# Changes to a minibinder against a Dysgonomonas DUF3221 protein

The starting design was a 69-residue minibinder that laid its second helix against a DUF3221 domain-containing protein from Dysgonomonas. Every structure and binding outcome described here was computed rather than measured.

Target sequence: MKSISYLFMMCLFLSCNISSRKEYAIDVINSSYEGQIIDKYIDNSNHAAKVVKVYTINNDTLNITVDFYPESWNFLNVGDFIVKKYGKRSIEIKKKNGGRREFPLYIPN

Starting binder: EDLIERIRRLAKYLEEEERFAFAELRTEYIFAKEEEEEEGEEKEEKFRRVKGKLEAFLKKLEERKKRKQ

Structure prediction before any mutation:
């Protein structure tokens, strides 16, 4: 119950969320991650989603869909540092050269 | 034409901090509209209030456009 079963329940919950844009947006708002962008690509198998691969400060790797932050795409690059805090409706991108910018969340219409 | 789209077309008149205010208000508008459609009369007042805030924001941008001409 405290291992595979719990993870399976989380996956089912996310899968059952297809009809509610609000619930998906809340999941995005309530995510947290921080790390270096190590890859940036468009996932044609998933509605041309804009994806960044992040090597996190916890030494794991996440694939983050950034379609909710459309203004960030042409600003972020491999090597940049990304920060998302729980409950925050924005992300921050810190450039290798010291520049940084915050990008607000835009829920897709 | 949709209210959000009208504001988006005036985006060049937004100040940097207003980008964040608009994004948040846009989110609240989308949520309030969906709630009003699902829950009816109780949520209609909330939707109307949020819509009014967007209309005031649009009017501000329209006036700013006139002053810069």
């Amino acid at each position: 119950m405290k291992s595979i079963s719990y993870l399976f329940m989380m996956c089912l919950f996310l899968s059952c969320n297809i009809s509610s844009r609000k619930e998906y947006a809340i999941d995005v708002i309530n995510s947290s991650y921080e790390g270096q962008i190590i890859d940036k690509y468009i996932d044609n198998s998933n509605h041309a989603a804009k994806v960044v691969k992040v090597y996190t400060i916890n030494n794991d790797t996440l694939n983050i869909t950034v379609d909710f932050y459309p203004e960030s795409w042409n600003f972020l690059n491999v090597g940049d540092f990304i920060v998302k805090k729980y409950g925050k409706r924005s992300i921050e991108i810190k450039k290798k050269n010291g520049g940084r910018r915050e990008f607000p969340l835009y829920i897709p219409n | 034409e949709d209210l959000i789209e009208r504001i988006r077309r005036l985006a060049k008149y937004l100040e940097e901090e207003e980008r964040f205010a608009f994004a948040e208000l846009r989110t609240e508008y989308i949520f309030a509209k969906e709630e009003e459609e699902e829950e009816g009369e109780e949520k209609e007042e909330k939707f109307r209030r949020v819509k009014g805030k967007l209309e005031a924001f649009l009017k501000k941008l329209e006036e700013r456009k006139k002053r810069k001409q």

At one end of the interface, binder Glu16 and Arg19 formed salt bridges with target Arg101 and Glu71, respectively. In the middle, binder Phe20, Phe22, Ala23, Arg26, Thr27 and Ile30 followed the target's C-terminal strand and loop, from Glu102 to Ile107. At the other end, binder Phe31, Glu34 and Glu35 met the target helix carrying Arg21, Lys22 and Ala25.

Each design made one change to the template, meaning the best binder so far.

## Design 1: p.Glu34Ser

Serine replaced binder Glu34, which had formed a salt bridge with target Arg21. Relative to the template, this design was predicted to bind worse, and it was set aside. No reliable pose emerged. Serine is short and uncharged, so it probably gave up an attraction that mattered in the starting design.

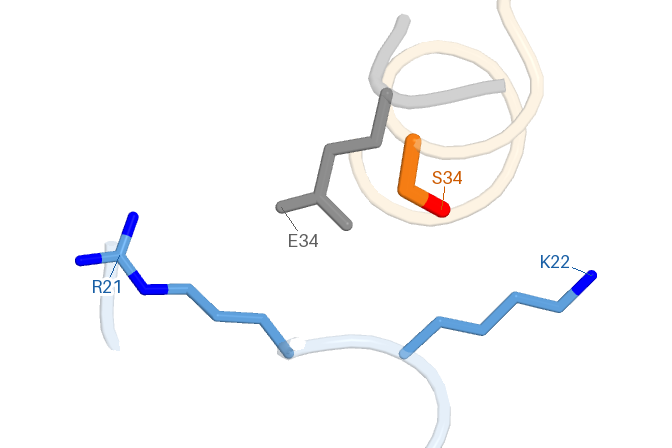
The p.Glu34Ser change, with the old side chain in gray, the new one in orange, and target Arg21 and Lys22 in blue. Only one of the repeated predictions is pictured each time, with dashes for its possible hydrogen bonds; the text follows the consensus of the predictions, so the two can differ.

## Design 2: p.Phe20Gln

Binder Phe20, which rested against target Glu102, Phe103 and Pro104, became glutamine. Introducing this change sharply lowered the predicted affinity, and the template stood. The binder could not be placed with confidence. A flexible, polar amide was probably a poor substitute for a broad nonpolar ring covering this strand.

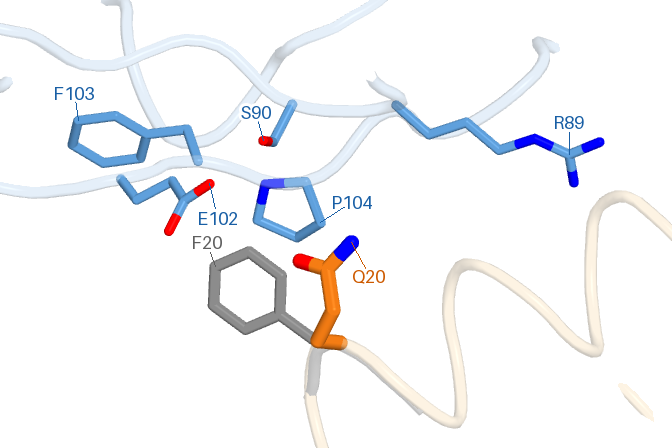
The p.Phe20Gln variant laid onto the template's pose, with target Arg89, Ser90 and Glu102 to Pro104.

## Design 3: p.Phe22Trp

Tryptophan took the place of binder Phe22, whose ring had touched target Tyr106. Upon this change, the complex was expected to form less readily, so phenylalanine stayed. The pose was too uncertain to explain why. The side chain remained aromatic, but its larger ring system may have been harder to fit beside the target loop.

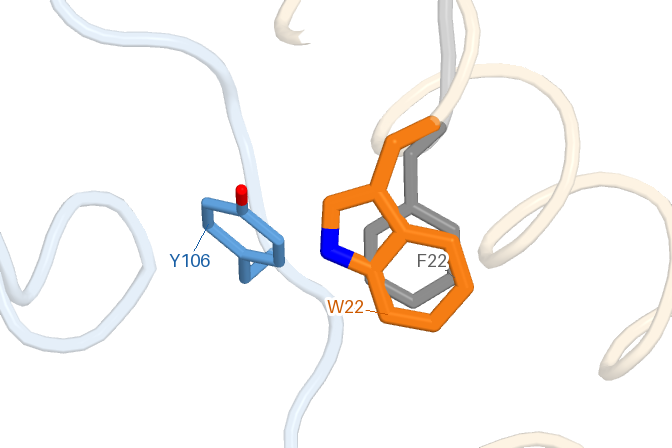
The p.Phe22Trp variant laid onto the template's pose, beside target Tyr106.

## Design 4: p.Phe20Pro

Proline replaced binder Phe20, the ring lying over target Glu102 to Pro104. This binder was a far weaker predicted hit than the template and was dropped. It had no dependable pose. Proline lacks both the aromatic surface and the backbone hydrogen that a helix uses for bonding, so lost packing and a distorted helix could each have contributed.

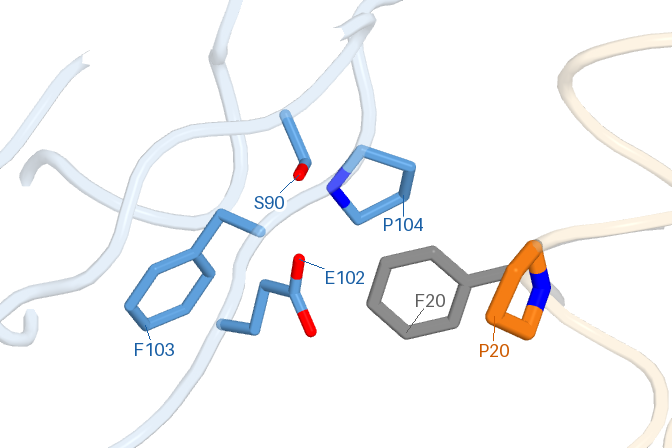
The p.Phe20Pro variant laid onto the template's pose, with target Ser90 and Glu102 to Pro104.

## Design 5: p.Glu35Asp

Binder Glu35, the salt-bridge partner of target Lys22, was shortened to aspartate. The prediction suggested that this rendered the binder more potent at binding the target, and the design became the template.

Asp35 kept the salt bridge and also nestled against target Lys22, while binder Arg26 gained a hydrogen bond to target Asn109. Aspartate carries the same charge with one less methylene group, which may have held the lysine more snugly at a smaller cost in flexibility.

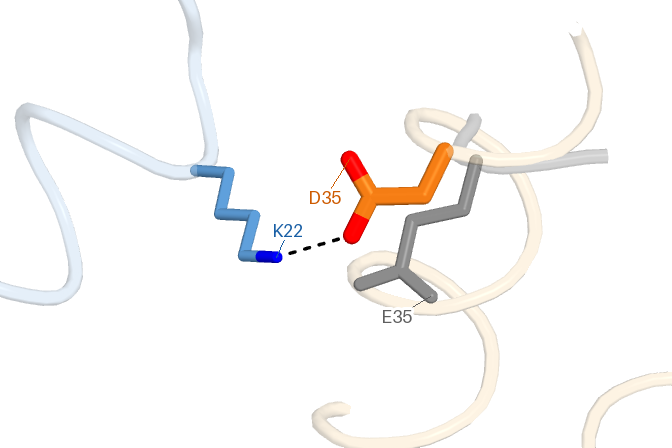
The p.Glu35Asp change beside target Lys22.

## Design 6: p.Glu34Gln

Glutamine replaced binder Glu34, which now had a hydrogen bond to the backbone of target Lys22 as well as its salt bridge with target Arg21. The change seemed to hurt predicted binding badly and was not kept.

Gln34 hydrogen-bonded to the backbone of target Ile18 and lay against target Ile18 and Lys22. Glutamine is close to glutamate in size but neutral, suggesting that these contacts could not make up for the charge pair in this template.

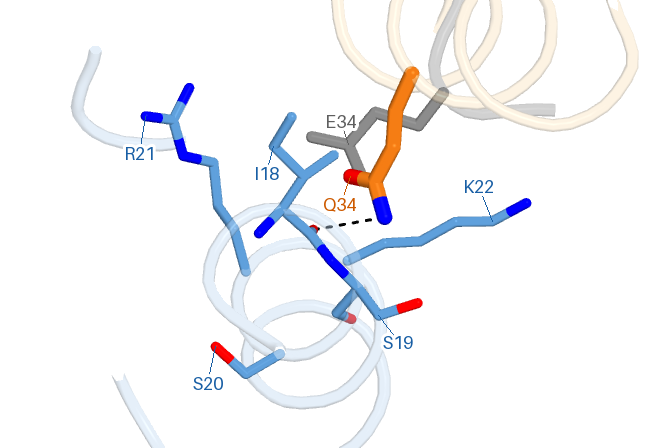
The p.Glu34Gln change with target residues Ile18 to Lys22.

## Design 7: p.Arg19Leu

Binder Arg19 became leucine. Its side chain had paired with target Glu71, and its backbone had hydrogen-bonded to target Tyr106. Relative to the template, the design was predicted to bind far worse, and arginine stayed. No trustworthy placement was found. Leucine suits a helix but cannot form a salt bridge, which was the likely loss.

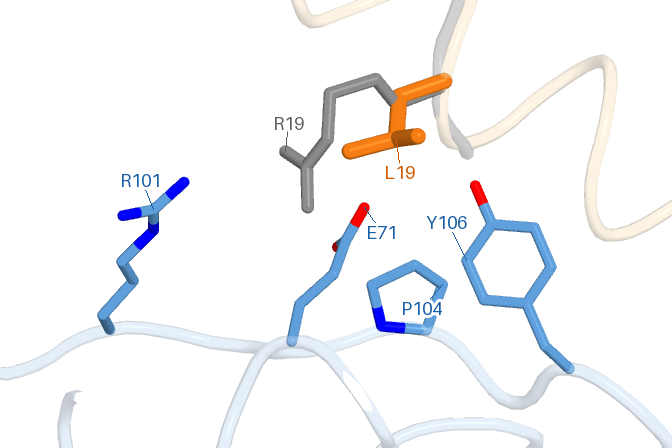
The p.Arg19Leu variant laid onto the template's pose, with target Glu71, Arg101, Pro104 and Tyr106.

## Design 8: p.Arg26Lys

Lysine replaced binder Arg26, which had leaned on target Tyr106 and hydrogen-bonded to target Asn109 and the backbone of target Ile107. Introducing it greatly lowered the computed affinity, leaving the template as it was. The new contacts could not be read reliably. Since the positive charge was preserved, the loop probably depended on arginine's flat guanidinium group, which can lie against a ring while donating hydrogen bonds in several directions.

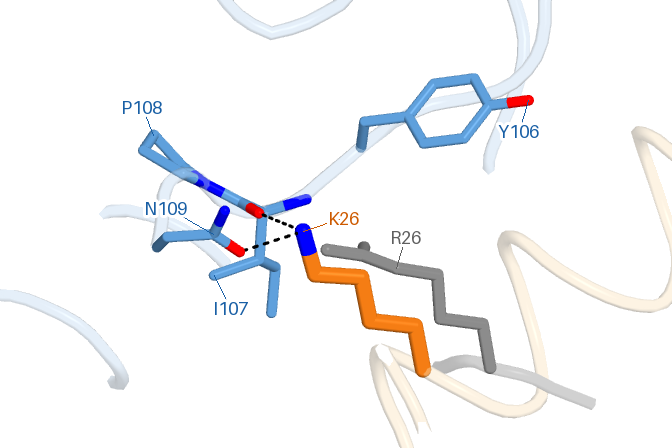
The p.Arg26Lys change with target residues Tyr106 to Asn109.

## Design 9: p.Thr27Ile

Binder Thr27, in contact with target Ile107, became isoleucine. Upon this change, the complex was predicted to form much less readily, and threonine was retained. There was no convincing pose from which to read a cause. Although isoleucine would seem to suit a nonpolar neighbor, its extra bulk may have crowded the loop, or the threonine hydroxyl may have been missed.

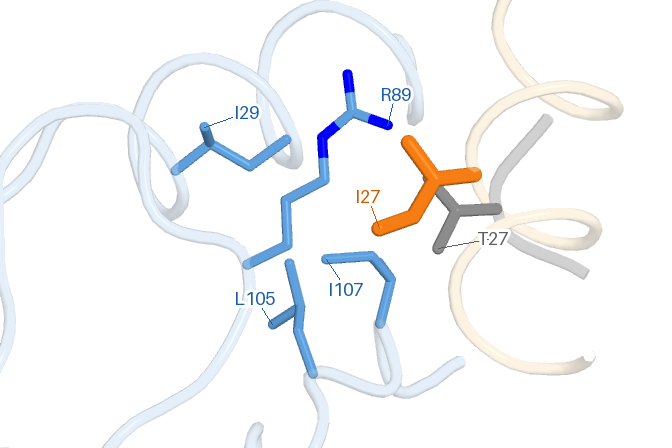
The p.Thr27Ile change with target Ile29, Arg89, Leu105 and Ile107.

## Design 10: p.Ile30Leu

Leucine replaced binder Ile30, another neighbor of target Ile107. This binder was a weaker predicted hit than the template and went no further. Leu30 still touched the same target residue, so the contacts did not explain the decline. Moving the side chain's branch point may have made the fit less exact.

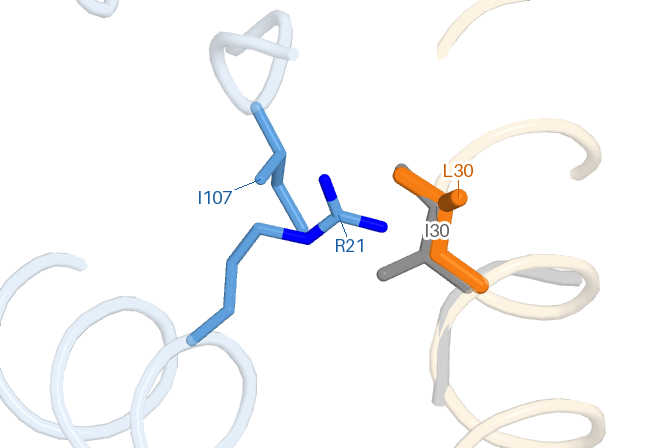
The p.Ile30Leu change with target Arg21 and Ile107.

## Design 11: p.Phe20Lys

Binder Phe20, covering target Glu102, Phe103 and Pro104, was changed to lysine. As modelled, this rendered the binder far less potent at binding the target, and the template was unchanged. The pose was unresolved. Any attraction between lysine and target Glu102 apparently fell short of replacing the ring's packing, in keeping with the glutamine and proline results.

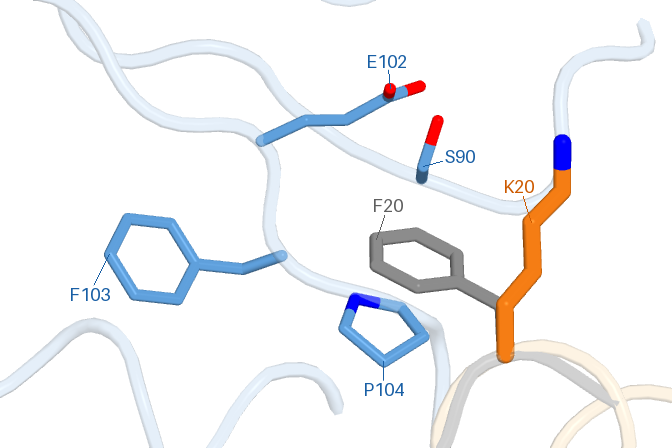
The p.Phe20Lys variant laid onto the template's pose, with target Ser90 and Glu102 to Pro104.

## Design 12: p.Ile4Glu

Glutamate replaced Ile4 in the binder's first helix, a residue with no consistent target contact. The change seemed to help predicted binding and joined p.Glu35Asp in the template.

Glu4 reached target Asn109. Binder Arg26 gained a hydrogen bond to target Tyr106 and came near the like-charged target Arg21, while binder Glu34 settled against target Lys22. Target Tyr106 lost its packing with binder Phe22 and Ala23 and its bond to the backbone of binder Arg19. An acid near those facing arginines may have eased their repulsion, but with so much rearranged, no single contact could be credited.

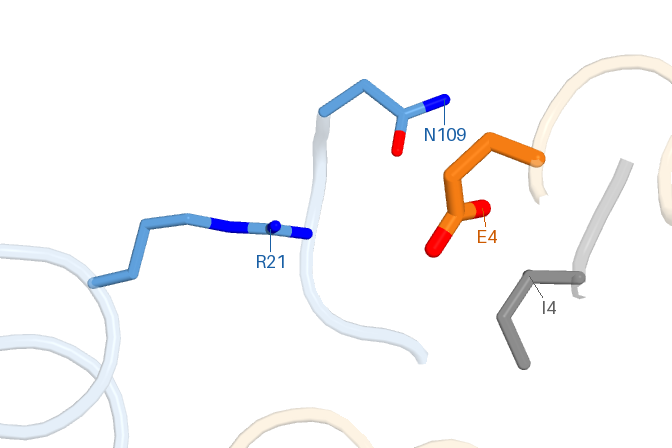
The p.Ile4Glu change with target Arg21 and Asn109.

## Design 13: p.Glu34His

Histidine replaced binder Glu34, which in this template lay against target Arg21 and Lys22 and hydrogen-bonded to the latter's backbone. Introducing it lowered the predicted affinity, and it was not carried forward.

His34 kept only the packing against target Lys22. Binder Phe22 and Ala23 regained contact with target Tyr106, but binder Arg26 lost its hydrogen bond to that residue, and binder Ile30 parted from target Arg21. The rigid ring may have nudged the helix into a less favorable position.

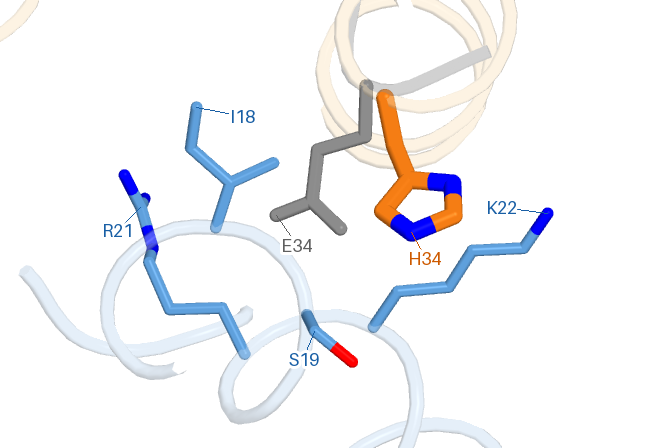
The p.Glu34His change with target Ile18, Ser19, Arg21 and Lys22.

## Design 14: p.Asp35His

Binder Asp35, salt-bridged to target Lys22, became histidine. Upon this change, the complex was expected to form less readily, so aspartate stayed.

His35 made a hydrogen bond to the lysine instead. Binder Arg26 lost its hydrogen bonds to target Tyr106 and Asn109, and binder Ile30 left target Arg21. In return, binder Ala23 touched target Tyr106 and binder Glu34 recovered its salt bridge with target Arg21. A mostly neutral histidine was probably a poorer partner for lysine than a compact acid.

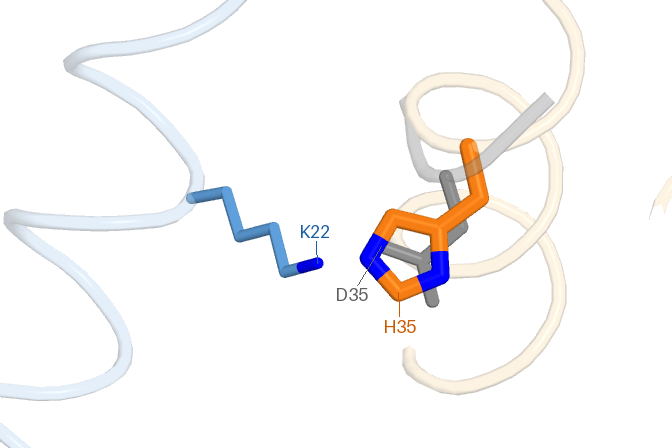
The p.Asp35His change beside target Lys22.

## Design 15: p.Glu34Ser

Serine again replaced binder Glu34, which had rested against target Arg21 and Lys22 and bonded to the lysine's backbone. This binder was a stronger predicted hit than the template and took its place.

Ser34 simply sat against target Lys22, so no new contact explained the gain. Unlike in design 1, however, the glutamate being removed had no salt bridge with target Arg21. With Glu4 and Asp35 in the binder, its charge may have become dispensable, allowing a small side chain to fit where the bulkier histidine had fared poorly.

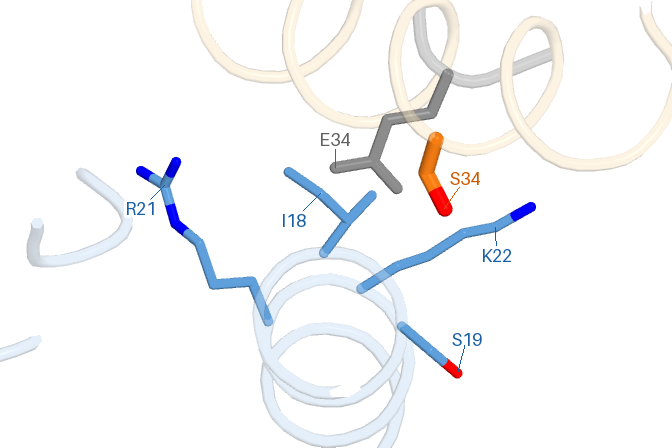
The p.Glu34Ser change with target Ile18, Ser19, Arg21 and Lys22.

## Design 16: p.Arg19Met

Methionine replaced binder Arg19, which had paired with target Glu71, hydrogen-bonded to the backbone of target Glu102 and sat near the like-charged target Arg101. In the prediction, this rendered the binder far less potent at binding the target, and the template stood. No pose was credible. As with leucine, losing the salt bridge probably outweighed any relief from charge repulsion.

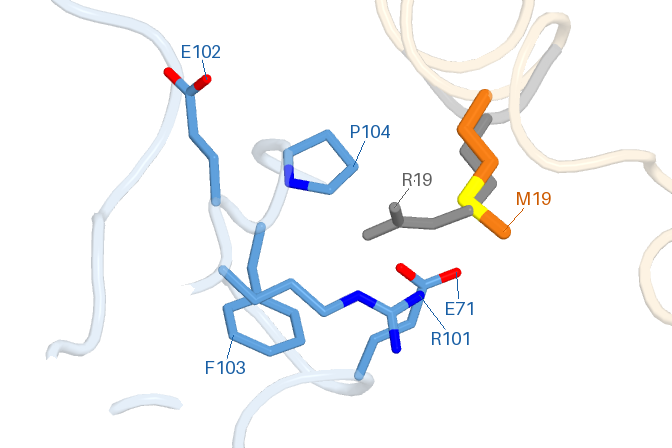
The p.Arg19Met variant laid onto the template's pose, with target Glu71 and Arg101 to Pro104.

## Design 17: p.Phe20Gln

Glutamine again replaced binder Phe20, which by now touched target Ser90 as well as Glu102 to Pro104. The change seemed to hurt predicted binding severely and was discarded. The binder's placement was once more uncertain. The preference for a nonpolar ring here had apparently outlasted the changes elsewhere.

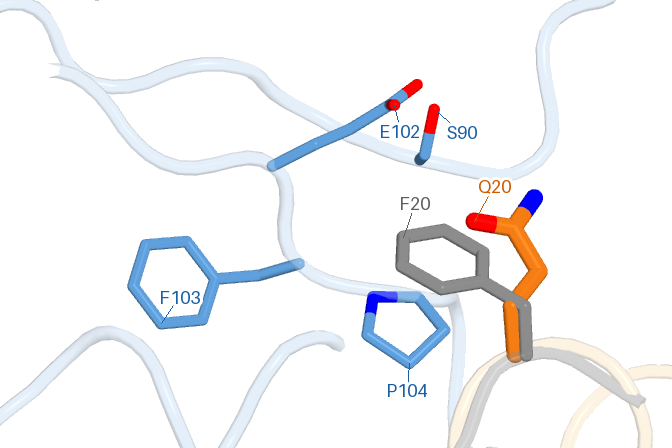
The p.Phe20Gln variant laid onto the template's pose, with target Ser90 and Glu102 to Pro104.

## The best design and what the predictions favored

Design 15 was the best overall, combining p.Ile4Glu, p.Glu34Ser and p.Glu35Asp. It was predicted to bind far better than the starting design, and its interface was modelled with confidence.

Final binder: EDLEERIRRLAKYLEEEERFAFAELRTEYIFAKSDEEEEGEEKEEKFRRVKGKLEAFLKKLEERKKRKQ

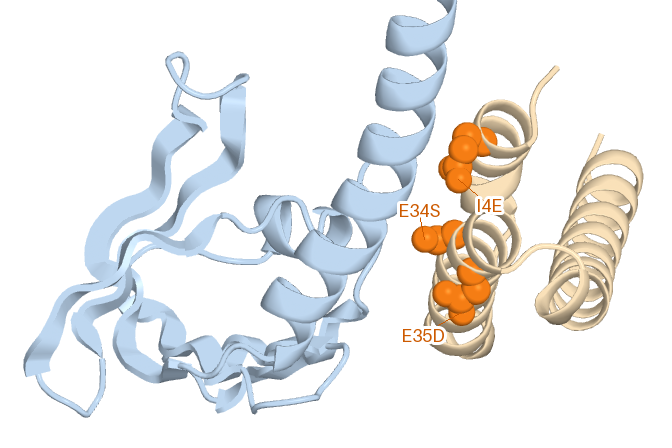
The whole final complex, with the target in pale blue, the binder in pale orange, and side chains that differ from the start as orange spheres.

The predictions favored a binder whose second helix held the target's C-terminal strand and loop through Arg19, Phe20, Arg26 and Thr27. That meant an arginine to pair with target Glu71, an aromatic ring over target Glu102 to Pro104, another arginine to hydrogen-bond along the loop, and a compact threonine against target Ile107. Every replacement tried at these positions carried a large predicted cost. Binder Phe22 and Ile30 were also preferred to their close relatives. In the final model, binder Glu16 and Glu24 paired with target Arg101 and Arg89, respectively, and binder Phe31 lay against target Lys22, Ala25 and Ile29, although these binder positions were never varied.

Around target Arg21, Lys22 and Asn109, the predictions favored a short acid at binder position 35, a glutamate at position 4 and, with both in place, a small serine at position 34. They argued against histidine at 34 or 35, against removing the charge at 34 while it still formed a salt bridge, and against assuming that a similar side chain, such as lysine for arginine, could serve along the target's loop.